Student: What surface of the ESAT-6-like protein does this nanobody cover? Here are the sequences.

Target: MSHSADRTAVNYDTVTQAASDVRNTAKNLSEQLETLMRRVKAVAETWEGEAKVAYADIQRDSSEQMDQMTHKLARIAKLLDDSVVGYQDTDQGNAARFRMLMG

Starting nanobody: QVQLQESGGGLVQAGGSLRLSCAASGRTDSIYLMGWFRKAPGKEREFVAAINLGIELEYYADSVKGRFAFSRDNAKNTVYLQMNSLKPEDTAVYYCVASDEALYNKFLRGEDLYWGQGTQVTVSS

Tutor: A helical face. Numbering each chain sequentially, the binder's Y32 in CDR1 lies against the target's H71, A74 and R75, while I55 in CDR2 meets the target's R23, A26 and A74. CDR3 covers the target's S63, D67, Q68 and H71. All structures and outcomes here are predictions from modelled interfaces, not measurements. Each design makes swaps in the template, the best binder so far.

Student: How does L103N+N105K in CDR3 fare?

Tutor: It ranks worse. In the template, L103 rests on the target's D67, Q68 and H71, and N105 hydrogen-bonds to S63 and D67. The variant has no reliable placement, so its contacts are unknown, but lost packing or disrupted hydrogen bonds could be responsible.

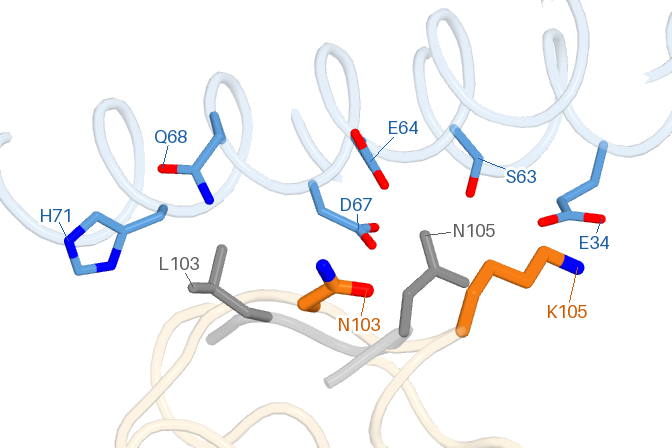
L103N+N105K near target S63, D67 and H71, with old side chains gray, new ones orange and target residues blue. Only one of the repeated predictions is pictured each time, with dashes for its possible hydrogen bonds; the text counts only contacts that most of the models share.

Student: What about Y32Q+I55E+L103H, across all three loops?

Tutor: The calculation disfavors it and finds no convincing pose. All three positions originally pack against the target, so making them more polar together plausibly sacrifices too much nonpolar contact.

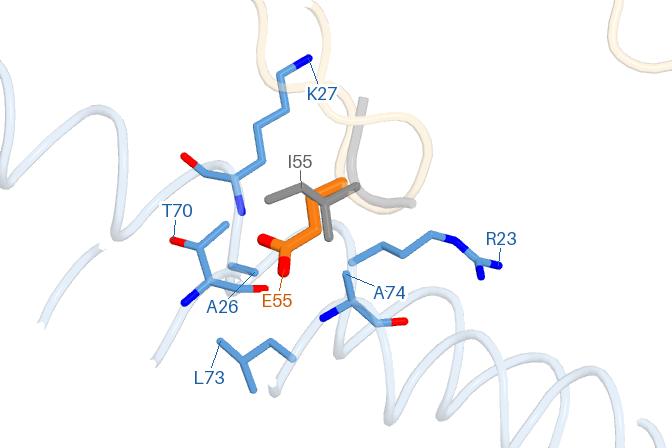
I55E near target R23, A26 and A74, overlaid on the template pose.

Student: And Y32R+L57I?

Tutor: That is predicted to weaken binding, with the docking uncertain. L57 in CDR2 only grazes the target's K27, S30 and E31. Arginine at 32 would replace a packed ring with a positive charge near the target's R75, a possible source of repulsion.

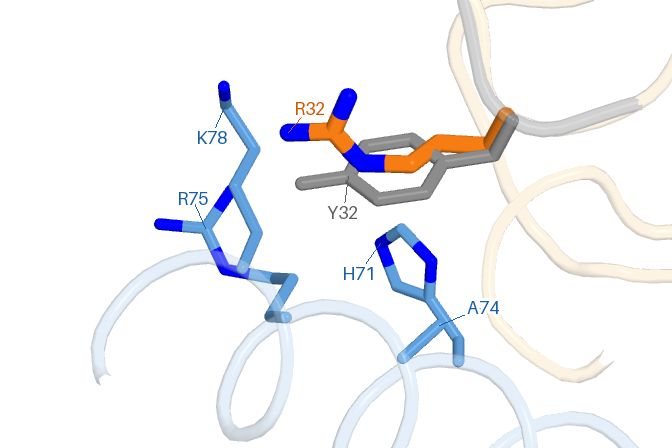
Y32R near target H71, A74 and R75, overlaid on the template pose.

Student: What happens with I55D+L103K?

Tutor: It is inferior by the score and settles nowhere definite. Both hydrophobic side chains become charged. Aspartate might reach the target's R23, but it seems a poor partner for the methyl groups of A26 and A74.

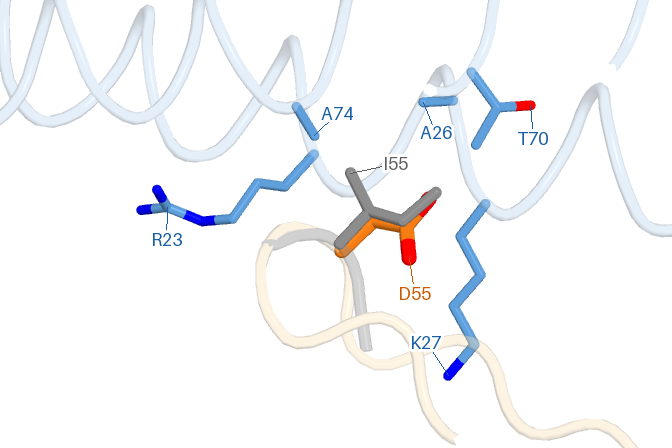
I55D near target R23, A26 and A74, overlaid on the template pose.

Student: How about L103A+Y104F?

Tutor: It ranks worse, without a dependable pose. The binder's Y104 bonds to the target's D67 through its backbone, which phenylalanine retains. That makes the shortened side chain at 103 a suspect, though neither swap is isolated.

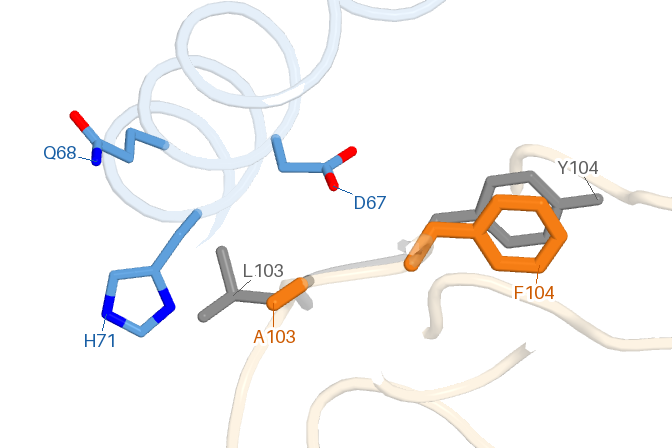
L103A+Y104F near target D67, Q68 and H71.

Student: And L103E+Y104L at the same positions?

Tutor: These are predicted to be damaging, and the new contacts are unresolved. Glutamate would put a negative charge where leucine touches the target's acidic D67. Losing the ring at 104 might matter too.

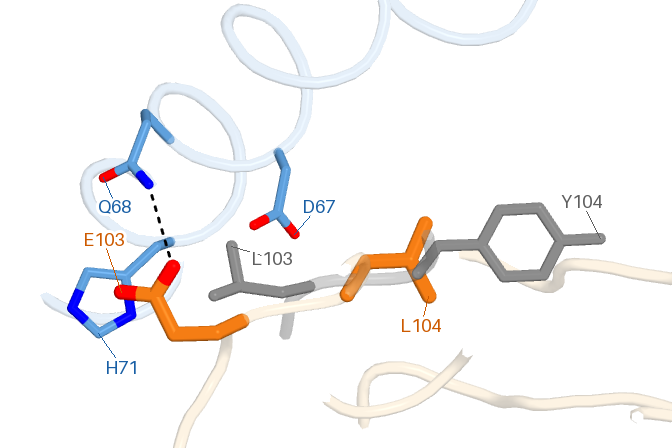
L103E+Y104L near target D67, Q68 and H71.

Student: What does L57F+K106Y do?

Tutor: It is disfavored, with no trustworthy placement. L57 skims the target's K27, S30 and E31, and K106 in CDR3 hardly reaches D67. Such faint contacts don't explain the result. The starting design remains the template.

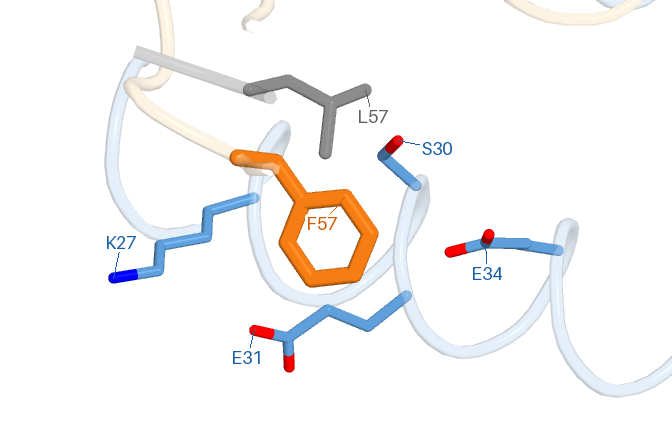
L57F near target K27, S30 and E31.

Student: What about G54W+E56Y in CDR2?

Tutor: This ranks better and becomes the template. Both old residues hardly touch the target. Now W54 lies against the target's A74, R75 and K78 and forms a backbone hydrogen bond to R23, while Y56 rests on R23. Rings can cover the hydrocarbon stems of arginine and lysine, which may explain the gain.

The binder also shifts. Its L57 gains packing on the target's K27, while Y32 leaves R75, A102 loses its backbone bond to H71, and N105 loses packing on D67.

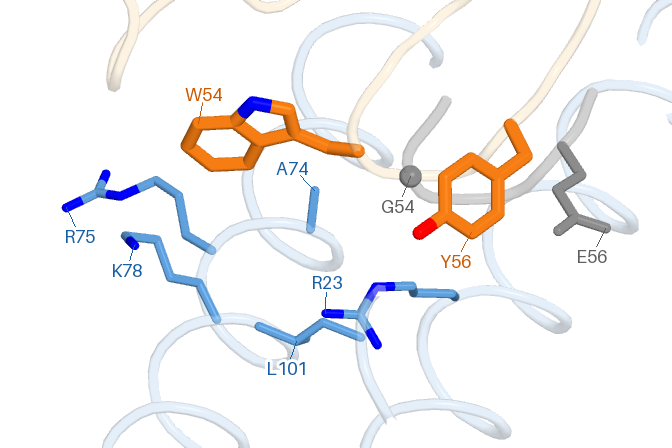
G54W+E56Y near target R23, A74, R75 and K78.

Student: From there, how does I55M+Y104G do?

Tutor: Far worse by the calculation, with no clear pose. Methionine replaces a branched side chain seated on the target's R23, A26 and A74. Glycine could loosen the backbone that bonds to the target's D67.

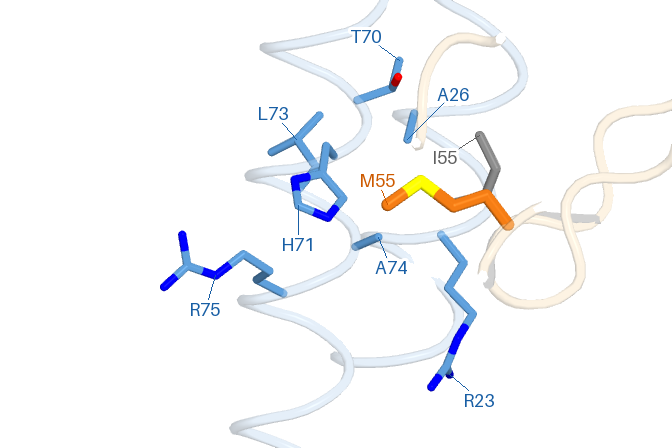
I55M near target R23, A26 and A74, overlaid on the template pose.

Student: And I55M+Y56F?

Tutor: It is predicted to weaken binding greatly, and its placement is uncertain. Phenylalanine keeps the ring that covers the target's R23, dropping only the hydroxyl. Methionine is common to this design and the previous one, which raises suspicion without proving anything.

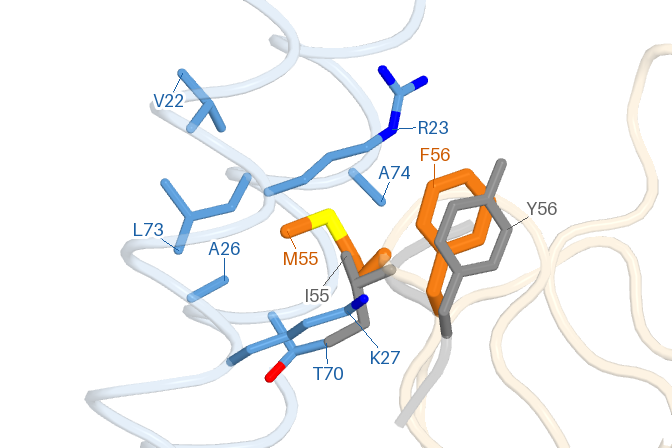
I55M+Y56F near target R23, A26 and A74.

Student: What of Y32N+W54E+Y104R?

Tutor: It ranks far worse and has no credible pose. In this template, Y32 packs on the target's H71 and bonds to its backbone, while W54 covers A74, R75 and K78. Glutamate could complement those basic residues, but removing three rings probably costs more than charge pairing returns.

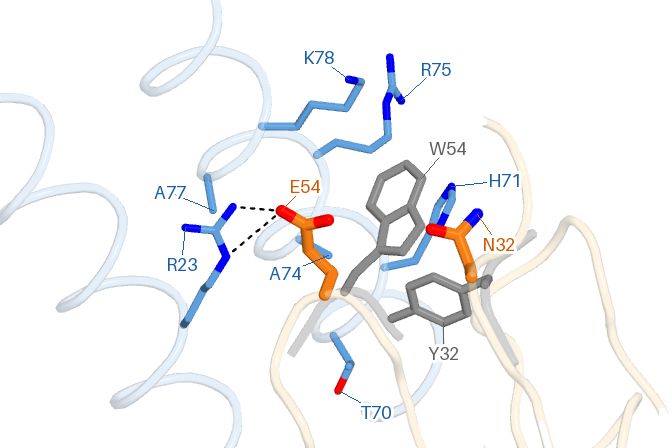
Y32N+W54E near target H71, A74, R75 and K78.

Student: How does I55R+L57Y compare?

Tutor: It is far inferior by the score, with unresolved contacts. Arginine would bring bulk and charge to the target's A26 and A74, close to the positive R23. Tyrosine may also fit poorly where L57 now meets the target's K27 and E31.

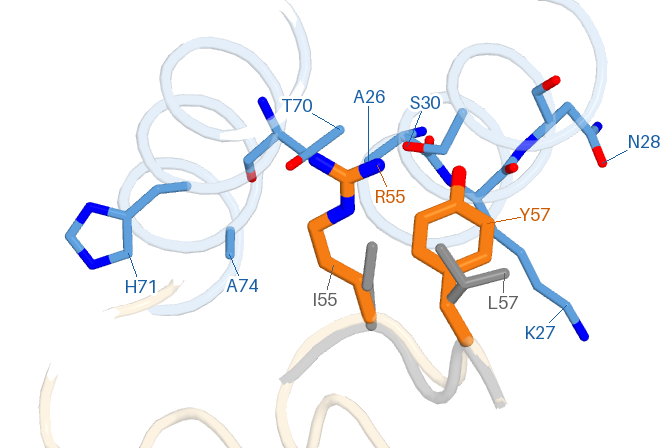
I55R+L57Y near target A26, K27 and A74, overlaid on the template pose.

Student: And Y32F+D100Q+L103F?

Tutor: The calculation favors it, so all three swaps carry forward. As the pose shifts, position 32 gives up the target's H71 to lie against A74, R75 and K78. F103 covers the target's D67, Q68 and H71, whereas L103 in the outgoing template rests on E64. The binder's position 100 makes no lasting contact before or after.

Elsewhere, W54 trades the target's R75 for D81, I55 gains T70, and L57 gains S30. Broader packing along the helix may be the benefit, but no swap earns individual credit.

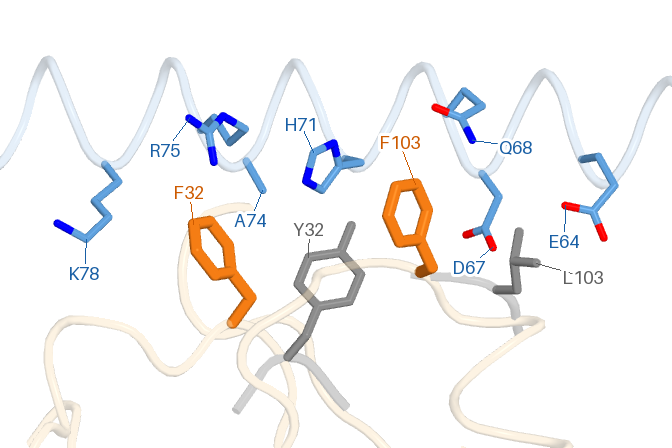
Y32F+L103F near target D67, H71, A74 and R75.

Student: What happens with W54A+F103N?

Tutor: It is predicted to be severely damaging, leaving no well-defined pose. The swaps remove one ring from the target's A74, K78 and D81 and another from D67, Q68 and H71. The smaller replacements presumably cannot cover those surfaces.

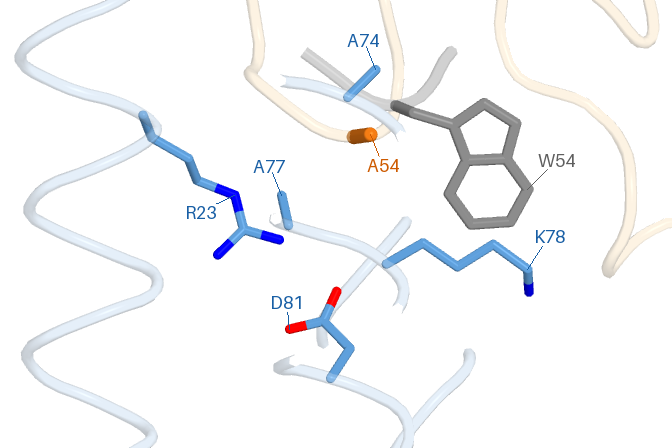
W54A near target A74, K78 and D81.

Student: How about I55L+N105T?

Tutor: That is predicted to strengthen binding and becomes the template. Leucine touches the same target residues as isoleucine: A26, T70, L73 and A74. T105 loses asparagine's bond to the target's S63 and its packing on D67, but hydrogen-bonds to D67 through both backbone and side chain.

The binder shifts, bringing F32 onto the target's H71, L57 onto A26, and framework K65 into a salt bridge with the target's E34. This reseating may matter more than either local change.

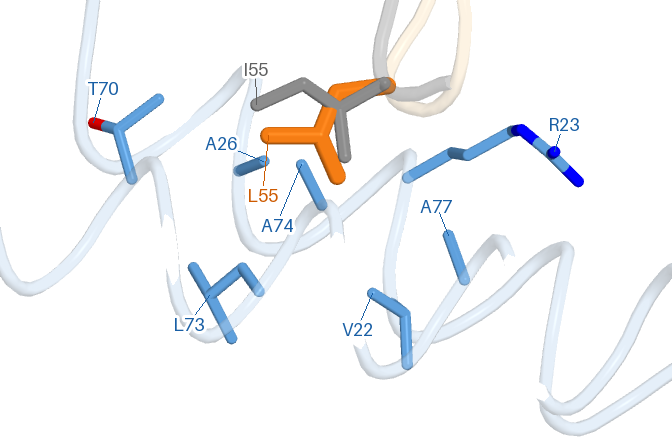
I55L near target A26, T70, L73 and A74.

Student: And L55V+Q100N?

Tutor: It ranks worse. In a shifted pose, valine keeps the target's A26 and A74 but loses T70 and L73, suggesting it is too short. The binder's position 100 only brushes the target's H71 either way, and T105 gains packing on D67.

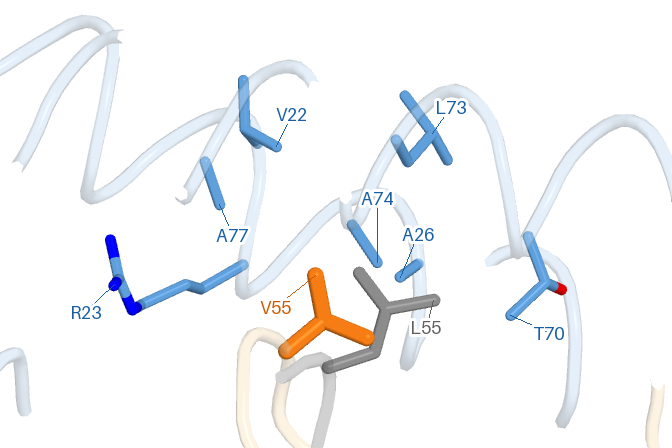
L55V near target A26, T70, L73 and A74.

Student: What does F32Y+F103H do?

Tutor: It is predicted to be tolerated, ranking about level, so the template stays. Y32 keeps the target's H71, A74 and R75 but loses K78. H103 keeps D67 and H71 but loses Q68, while T105 adds packing on D67. Flat rings seem to preserve enough coverage even when more polar.

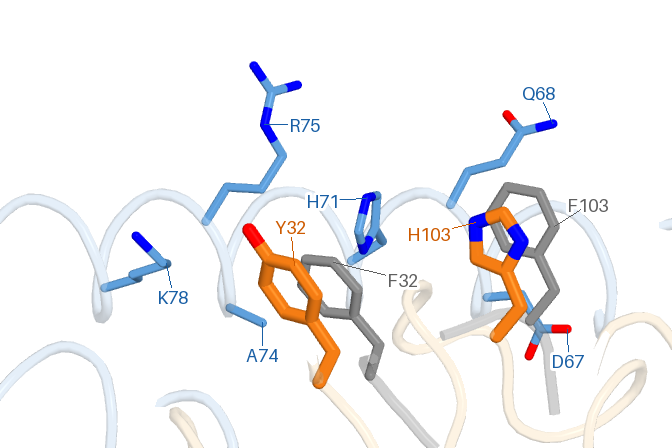
F32Y+F103H near target D67, H71, A74 and R75.

Student: What about L55M+Y56F?

Tutor: It is strongly disfavored. M55 retains the target's A26, L73 and A74 and exchanges T70 for V22. F56 stays on the target's R23 and adds its M100, and T105 gains packing on D67. These contacts don't explain so large a drop. Methionine's flexibility or the missing hydroxyl might contribute.

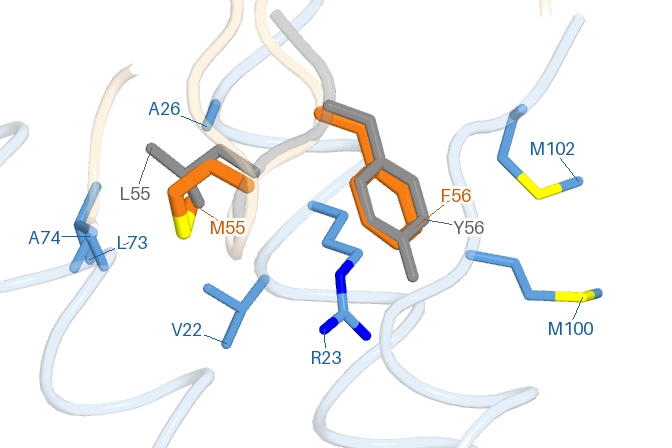
L55M+Y56F near target V22, R23, L73 and M100.

Student: And D29Y+E101T?

Tutor: It ranks far worse, with no reliable placement. The binder's D29 in CDR1 just grazes the target's K78, and its E101 in CDR3 grazes H71, so direct contacts explain little. Removing two negative charges near a basic surface might weaken longer-range attraction.

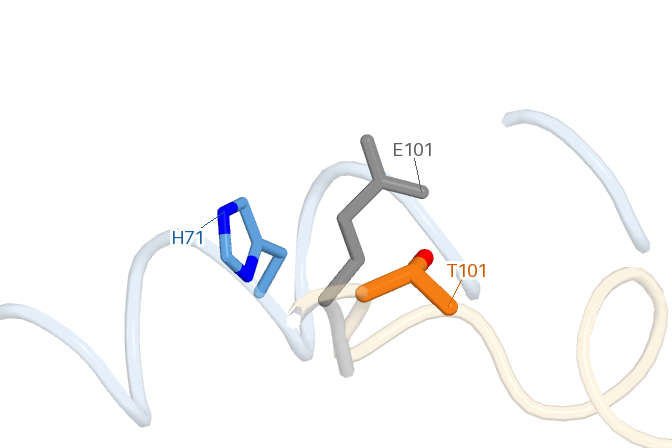
E101T near target H71, overlaid on the template pose.

Student: Which design is best overall?

Tutor: The template carrying Y32F+G54W+I55L+E56Y+D100Q+L103F+N105T. It ranks far better than the start, although its predicted interface is only moderately certain.

Final nanobody: QVQLQESGGGLVQAGGSLRLSCAASGRTDSIFLMGWFRKAPGKEREFVAAINLWLYLEYYADSVKGRFAFSRDNAKNTVYLQMNSLKPEDTAVYYCVASQEAFYTKFLRGEDLYWGQGTQVTVSS

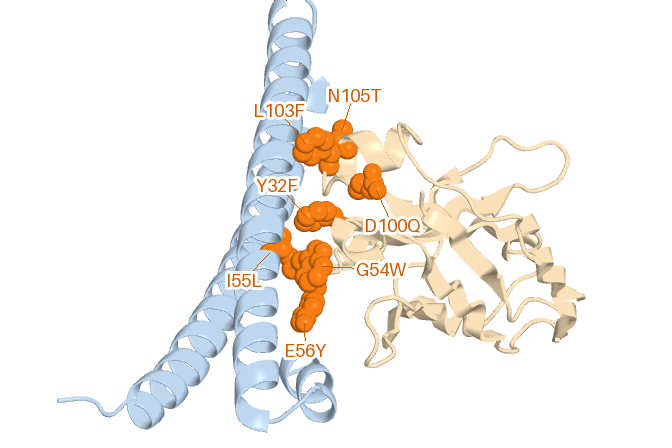
The final complex, with the target pale blue, the binder pale orange and side chains differing from the start as orange spheres.

Student: So what does this target want from a binder?

Tutor: The predictions favor aromatic coverage around a hydrophobic contact between the helices. That means leucine at binder position 55, against the target's A26, T70, L73 and A74. Beside it go W54, over the target's A74, K78 and D81, and Y56, over R23. Positions 32 and 103 suit rings flanking the target's H71: phenylalanines, or tyrosine and histidine together.

The favored polar contacts are backbone bonds from the binder's 54 to R23, 102 to H71, and 104 and 105 to D67, plus T105's side-chain bond to D67. At the edge, the binder's L57 packs on the target's A26 and K27, and its K65 pairs with E34.

The calculations argue against charge, methionine or valine at 55, small or charged residues at 54 and 103, losing the ring at 32, and removing both D29 and E101. Because every design combines swaps, these single-position preferences remain inferences.